Student: A leucine in one of the target's loops has nanobody side chains gathered around it. The target is a pyridoxamine 5'-phosphate oxidase family protein from an unclassified Streptomyces.

Target sequence: MSRATVELPAGTRAFLTSPRTATLTTLRPDGTPHVTPVHFTFDATTGLVRVTTRAAARKARNVSAGGPAARVALCQADGFRWVTLEGRAAVTDDPACLAEAVRRYTARYRTAPPTPLDLVVVEIAVDRVLSLNL

Starting nanobody: QVQLVESGGGLVQAGGSLRLSCAASGITLSTNNAGWYRQAPGKERELVAGIFPSGALIYYADSVKGRFTISRDNAKNTVYLQMNSLKPEDTAVYYCAARERGKLGSIYWGQGTQVTVSS

Modelled complex:
């Protein structure tokens, strides 16, 4: 049996369910940061963040190039309230994982995400949480 | 050696229907992503419909939802686009496309089939 979740206070969990944009930071192969706004979902049961994107997107390529040690950070902010979720990330195109990501995205943002033929999901196993004013 | 061969295009009056077929060889459509793009004169190629393995996802562009249906016949390694309630703005060259999973940026294209919808 392994621990599958990071325990979050109720206020933090509630903040993460609102349909806001976050920033995702990934590292390029040369170690420099790449930061872009993303839509995401967070599954408090498993501690998993999902970000849908295209296979060729810089964020996906950065995670793939980092291999099993790739770490990323996702920050959602609203004024002085913010949370950063950090963890190891991987890119998947497994059909079941794609379907789950699309389902969760649609529930959070009330519209389907862009779904090109080269759709992939960046999955982040959250292992560190930083927050303020939540 | 991947080949995607489209058929079923043609001229049809507005409100009519067409069914496009795409027979594939060198790639198995049931285990890879497949779909239909279209390109109208002077416009960029756009994804119209996509079908992902095991029926896990089916995608439609907003402009065709409710009118077009994508489907797959695994035994024939063929993907279809049923186009109903056609409008003049659906006039385009329609391309079958397939994406092998696990390869960045690799999409295979058919030759295209013309669909013309007259008013």
């Amino acid at each position: 049996m392994s621990r599958a979740t990071v325990e979050l206070p109720a206020g933090t969990r509630a903040f993460l369910t609102s349909p806001r944009t976050a920033t995702l930071t990934t590292l390029r192969p040369d170690g420099t940061p790449h930061v872009t706004p993303v839509h995401f979902t967070f599954d408090a049961t498993t501690g998993l963040v999902r970000v849908t994107t295209r296979a060729a997107a810089r964020k996906a390529r950065n995670v793939s190039a980092g291999g099993p040690a790739a770490r990323v950070a996702l920050c959602q902010a609203d004024g002085f309230r913010w949370v950063t979720l950090e963890g190891r990330a991987a890119v998947t195109d497994d059909p079941a994982c794609l379907a789950e990501a699309v389902r969760r995205y649609t529930a959070r943002y009330r519209t389907a995400p862009p779904t090109p033929l080269d759709l992939v999901v960046v999955e982040i196993a959250v292992d560190r949480v930083l927050s303020l004013n939540l | 050696q991947v080949q995607l061969v489209e058929s079923g295009g043609g001229l049809v009056q507005a409100g009519g229907s067409l069914r496009l077929s795409c027979a594939a060889s060198g790639i198995t459509l049931s285990t890879n992503n497949a779909g239909w793009y279209r390109q109208a004169p002077g416009k960029e190629r756009e994804l119209v419909a996509g079908i992902f393995p095991s029926g896990a996802l089916i995608y439609y562009a907003d402009s065709v939802k409710g009118r077009f249906t994508i489907s797959r016949d695994n035994a024939k390694n063929t993907v279809y686009l049923q186009m109903n309630s056609l409008k003049p703005e659906d006039t385009a060259v329609y391309y079958c496309a397939a994406r092998e999973r696990g390869k960045l940026g690799s999409i295979y294209w058919g030759q295209g089939t013309q669909v013309t919808v007259s008013s």

Tutor: That is the target's Leu117, numbering each chain sequentially rather than by an antibody scheme. The binder's Tyr37, Leu47, Phe52 and Arg99 lie against it, and Asn33 hydrogen-bonds to its backbone. Every structure and effect here is computed by a model, not measured. We compare each design with the parent, the best so far.

Student: Would Leu104Phe, in the binder's CDR3, disrupt binding?

Tutor: No, predicted binding looks undisturbed. Leu104 rests on the target's Ala55, while phenylalanine finds no stable partner, and the binder's Arg101 loses its packing against target Asp93. These contacts seem dispensable, but nothing is gained, so the parent stays.

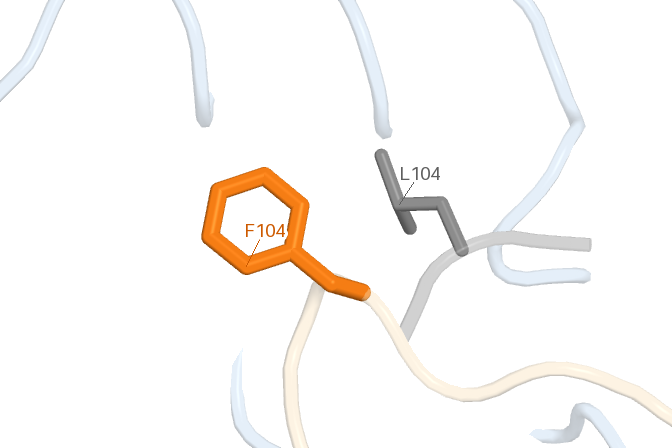
Leu104Phe, with the old binder laid onto the new pose, the old side chain gray and the new one orange; target residues would be blue, but none is close enough to draw. In every panel, a dashed line is a polar contact in that particular model; only those that persist from model to model count as bonds in the text.

Student: Would Leu57Phe + Arg101Lys bind any differently from the parent?

Tutor: Yes, far more weakly, by prediction. In CDR2, Leu57 meets the target's helix at Leu98, Ala99 and Val102. Phenylalanine also reaches Thr115 and Leu119, but the binder's Phe52 loses Thr115, perhaps through crowding. In CDR3, lysine keeps Arg101's contact with target Asp93 but misses Pro95. Either replacement could be responsible, and neither is kept.

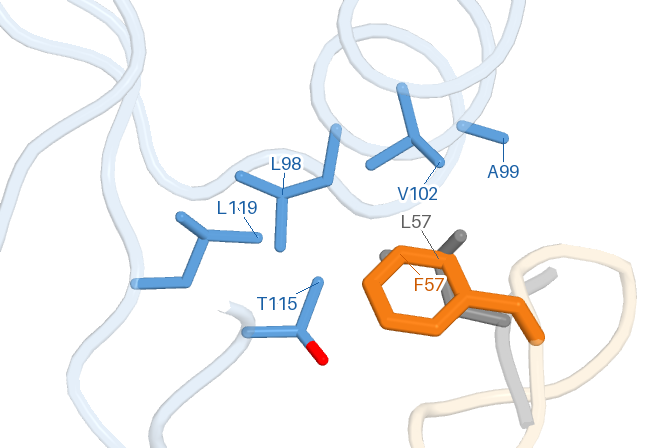
Leu57Phe with target Leu98, Ala99, Val102, Thr115 and Leu119.

Student: Is binding lower or higher after Phe52His?

Tutor: Much lower, the model suggests, and it cannot place the binder reliably. Phe52, in CDR2, lies against the target's Leu98, Thr115 and Leu117. A smaller, more polar ring probably suits that greasy surface poorly. We keep phenylalanine.

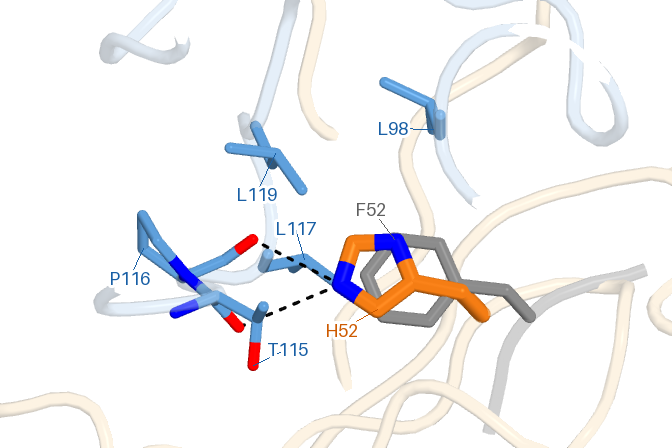
Phe52His with target Leu98, Thr115, Pro116, Leu117 and Leu119.

Student: Is Pro53Ala + Lys103Leu predicted to bind more weakly than the parent, or more strongly?

Tutor: More strongly, according to the model. In CDR2, alanine only grazes the target's Pro95, which Pro53 leans on. In CDR3, Lys103 has no lasting contact, whereas leucine settles onto Val91 in a target strand. The binder's Phe52 also picks up Pro116. The leucine–valine pairing is a plausible hydrophobic gain, though neither replacement is tested alone. Both enter the new parent.

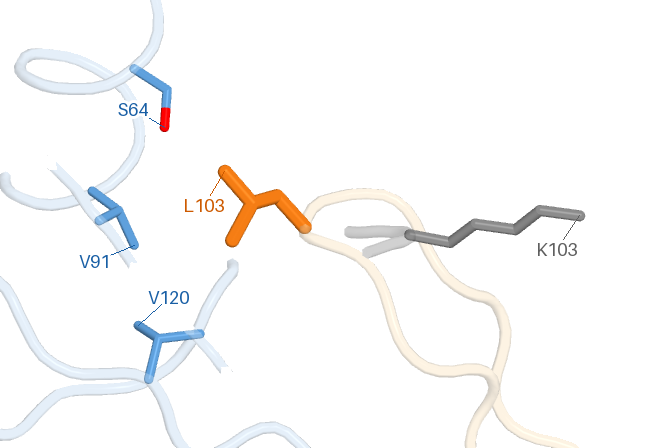
Lys103Leu with target Ser64, Val91 and Val120.

Student: Tighter or looser binding after Arg99Lys?

Tutor: Tighter, in the prediction. Both side chains at this CDR3 position touch the target's Leu117 and Asp118, offering a hydrocarbon stem and a positive charge. Lysine's slimmer tip may fit more easily, but the unchanged contacts don't explain the gain. Lys99 is carried forward.

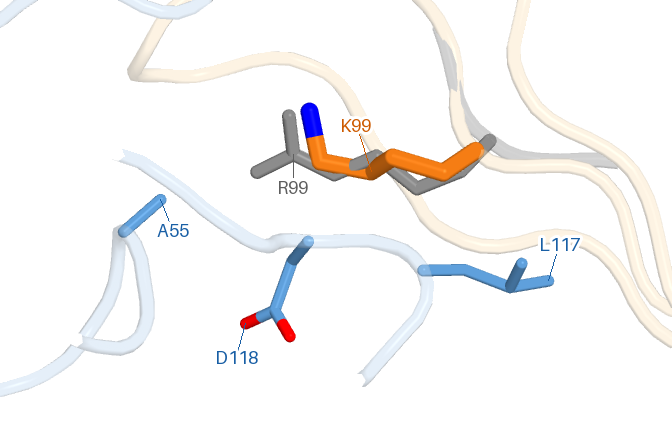
Arg99Lys with target Ala55, Leu117 and Asp118.

Student: Would Phe52Tyr disrupt binding?

Tutor: Yes, predicted binding weakens. Tyrosine hydrogen-bonds to the target backbone at Thr115 and Pro116 and packs against Pro116 and Leu117, but gives up Leu98 and Leu119, both of which phenylalanine touches in this parent. The new bonds apparently don't repay the lost hydrophobic packing. As with histidine, a more polar ring fares worse, so Phe52 stays.

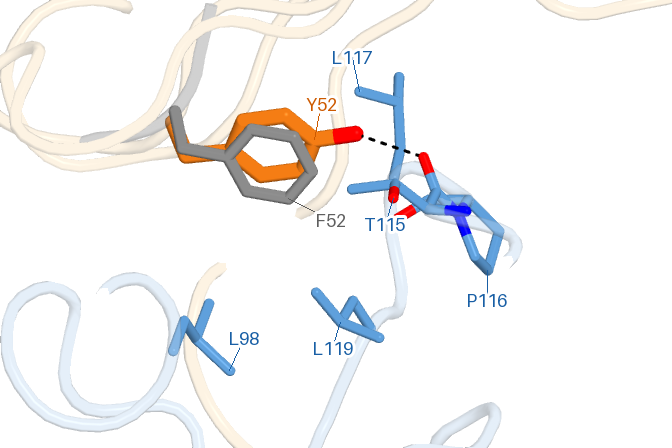
Phe52Tyr with target Leu98, Thr115, Pro116, Leu117 and Leu119.

Student: Would Phe52Tyr + Ala53Phe bind any differently from the parent?

Tutor: Yes, it is expected to bind far more weakly. Tyrosine makes the same backbone bonds and again misses the target's Leu98 and Leu119. Phe53 meets Pro95, as alanine does in this parent. Meanwhile the binder's Leu47 loses Leu117, Ala56 loses Pro95 and Arg101 loses Asp93. The drop exceeds that of tyrosine alone, suggesting that the extra ring shifts the binder. Both replacements are discarded.

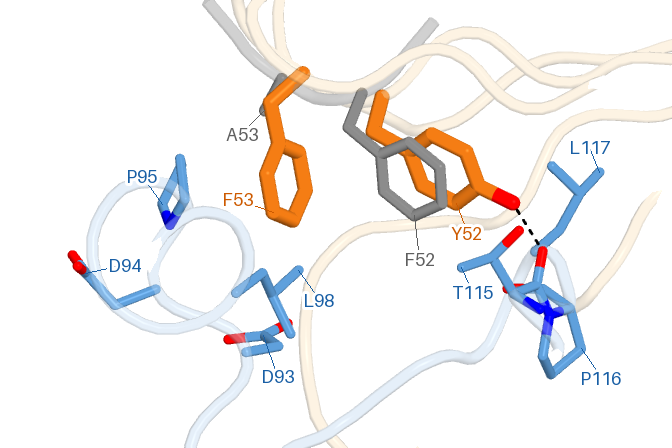
Phe52Tyr + Ala53Phe with target residues including Asp93, Pro95, Leu98, Thr115, Pro116 and Leu117.

Student: Is binding lower or higher after Gly35Glu?

Tutor: Far lower by prediction, with no trustworthy arrangement of the complex. Gly35, in CDR1, just brushes the target's Leu117. Glutamate would presumably force bulk and charge into the space that leucine needs. Glycine remains.

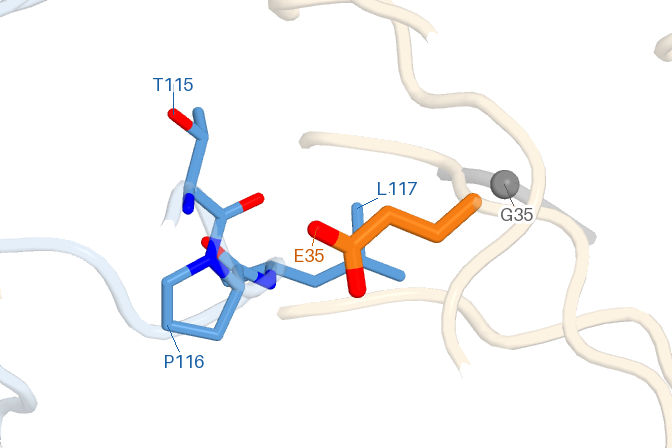
Gly35Glu, with the variant laid onto the earlier design's pose, beside target Thr115, Pro116 and Leu117.

Student: Would Ser54Gly + Ala56Leu be expected to bind more weakly or more strongly?

Tutor: More strongly, as computed. Both sit in CDR2. Ser54 skims the target's Pro95, and glycine loses even that. Ala56 touches Pro95, while leucine extends over Ala96 too. Covering more of this nonpolar helix may help, as may glycine's backbone freedom, but their shares can't be separated. This becomes the parent.

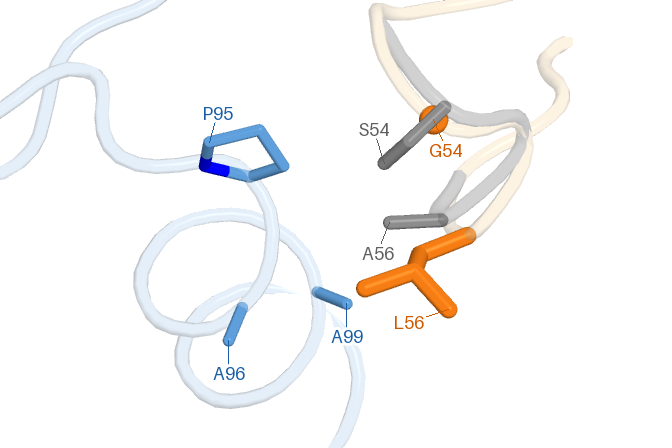
Ser54Gly + Ala56Leu with target Pro95, Ala96 and Ala99.

Student: Tighter or looser after Ala34Ser + Gly55Ser?

Tutor: Neither, really, in the model. Binder position 34, in CDR1, has only a glancing contact with target Leu117 either way. Position 55, in CDR2, stays clear of the target. The added hydroxyls seem to find no partner there, and the parent stands.

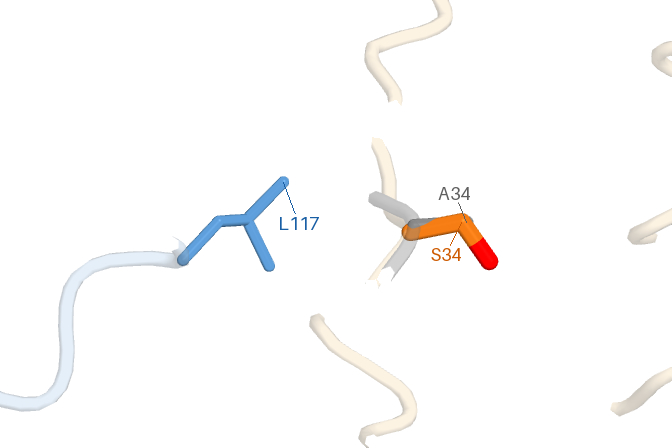
Ala34Ser with target Leu117.

Student: Would Ala34Ser alone disrupt binding?

Tutor: No, computed binding is essentially unchanged. Serine is about as marginal to the target's Leu117 as alanine, so the previous result probably hides no cancelling effects. Ala34 stays.

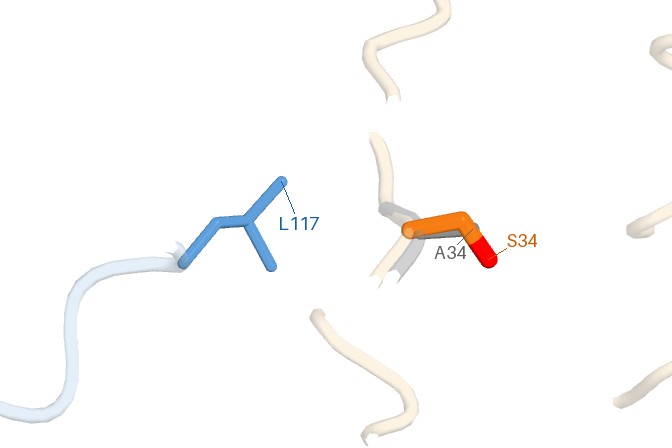
Ala34Ser alone, beside target Leu117.

Student: Would Asn33Leu bind any differently?

Tutor: Yes, much more weakly, the prediction says, and the binder's placement becomes uncertain. Asn33, in CDR1, hydrogen-bonds to the backbone of target Leu117. Leucine is similar in size, but its side chain cannot make that bond and would probably leave a polar backbone group unsatisfied. We retain asparagine.

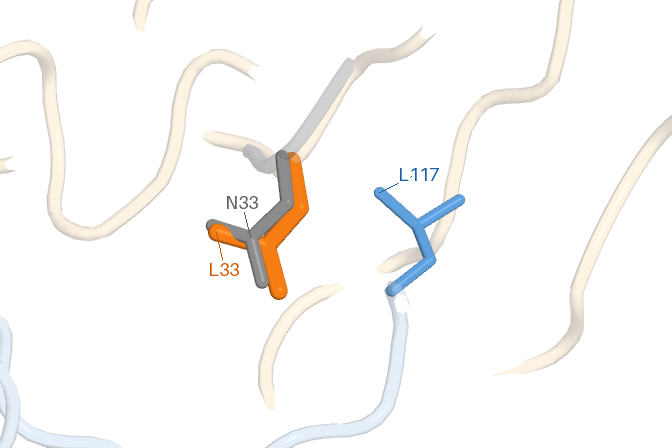
Asn33Leu with target Leu117.

Student: Is binding lower or higher after Ala97Tyr?

Tutor: Lower, as modelled. Ala97, at the base of CDR3, hardly reaches the target's Leu117. Tyrosine does press against it, but the binder's Tyr37 and Lys99 lose Leu117, and Phe52 loses Pro116. The large ring seems to displace established contacts, so alanine is kept.

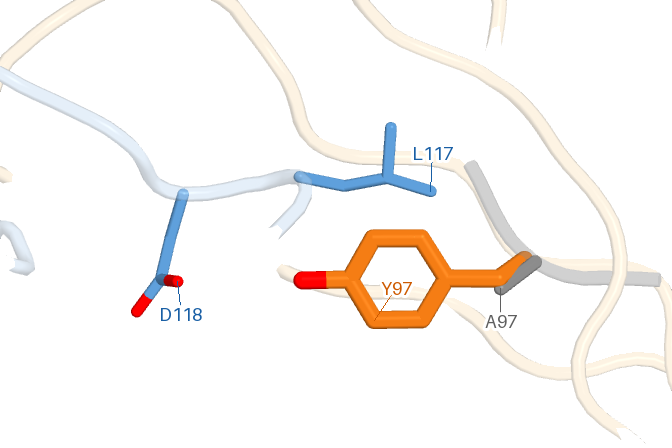
Ala97Tyr with target Leu117 and Asp118.

Student: Is predicted binding weaker or stronger with Leu56Trp + Leu103Phe?

Tutor: Much weaker, the model predicts. On the target's helix, tryptophan keeps Pro95 and trades Ala96 for Leu98 and Ala99. Phe103 keeps Val91 and adds Ala55, Ala60, Arg61 and Ser64. Yet the binder's Phe52 loses Leu98 and Pro116, and Leu57 loses Val102. Bulk at the edges may unseat the center, though neither ring can be singled out. Both leucines stay.

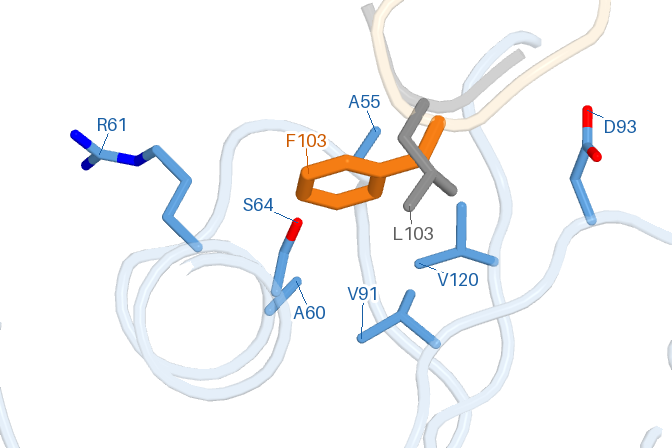
Leu103Phe with target residues including Ala55, Ala60, Arg61, Ser64 and Val91.

Student: Tighter or looser after Ala34Ser + Ser106Pro?

Tutor: Neither; predicted binding is about equal. Ser34 grazes target Leu117 as alanine does. Binder position 106, in CDR3, has no persistent target contact as serine or proline, and any stiffening of the loop brings no evident benefit. The parent is unchanged.

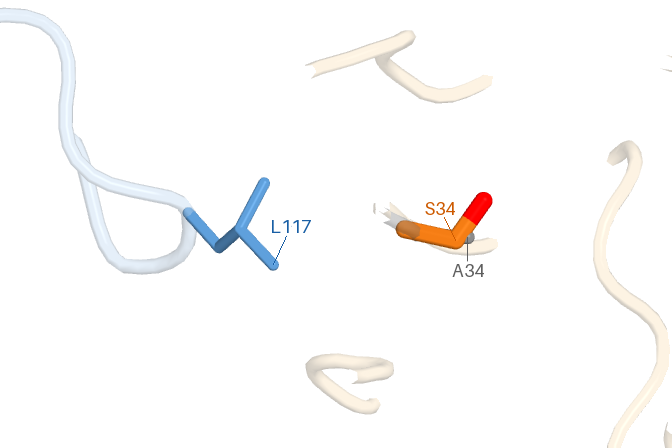
Ala34Ser beside target Leu117.

Student: Would Gly55Ser + Ser106Pro disrupt binding?

Tutor: No, it looks undisturbed in the prediction. Neither binder position engages the target steadily before or after, which probably explains the tolerance. Neither replacement is adopted.

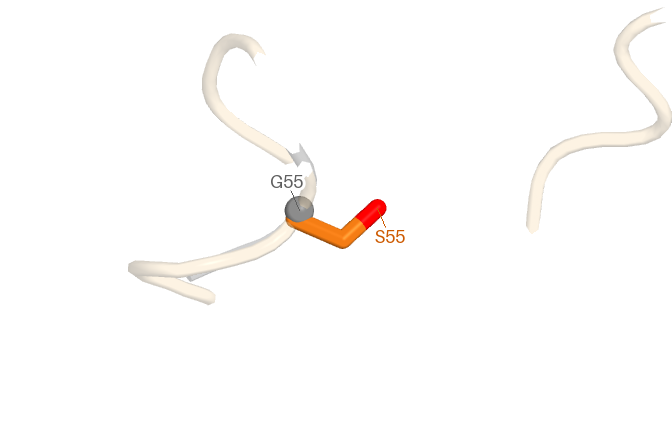
Gly55Ser, with no target residue near enough to draw.

Student: Which design is best overall?

Tutor: The one carrying Pro53Ala + Ser54Gly + Ala56Leu + Arg99Lys + Lys103Leu. It is predicted to bind far better than the start, with a confidently modelled interface that includes a salt bridge from its Arg101 to the target's Asp93.

Its sequence: QVQLVESGGGLVQAGGSLRLSCAASGITLSTNNAGWYRQAPGKERELVAGIFAGGLLIYYADSVKGRFTISRDNAKNTVYLQMNSLKPEDTAVYYCAAKERGLLGSIYWGQGTQVTVSS

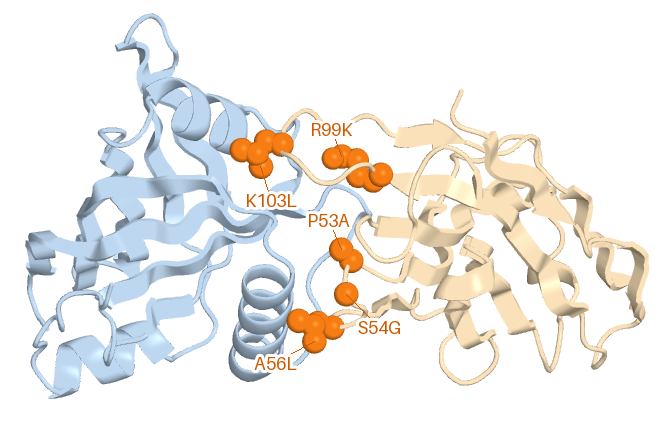
The whole final complex, with the target pale blue, the binder pale orange and side chains that differ from the start as orange spheres.

Student: What does this target want from a binder?

Tutor: The predictions favor a snug seat for the target's Leu117: Tyr37 and Leu47 against it, Asn33 bonding to its backbone, and small residues at binder positions 35 and 97 leaving room. They prefer phenylalanine at 52, spanning the target's Leu98, Leu117 and Leu119, and lysine over arginine at 99, beside Asp118.

Around that center, the favored design puts Leu56 and Leu57 on the target's helix, Leu103 on Val91, Tyr59 on Thr115, and Arg101 and the Gly102 backbone against Asp93, although none of these is tested alone. Binder positions 34, 55, 104 and 106 tolerate the replacements tried.

The predictions disfavor polar rings at 52, losing the hydrogen bond at 33, and bulk or charge at 35. They also argue for caution with new aromatics at 53, 56, 57, 97 or 103, since the designs carrying them give up existing contacts and are all expected to bind more weakly.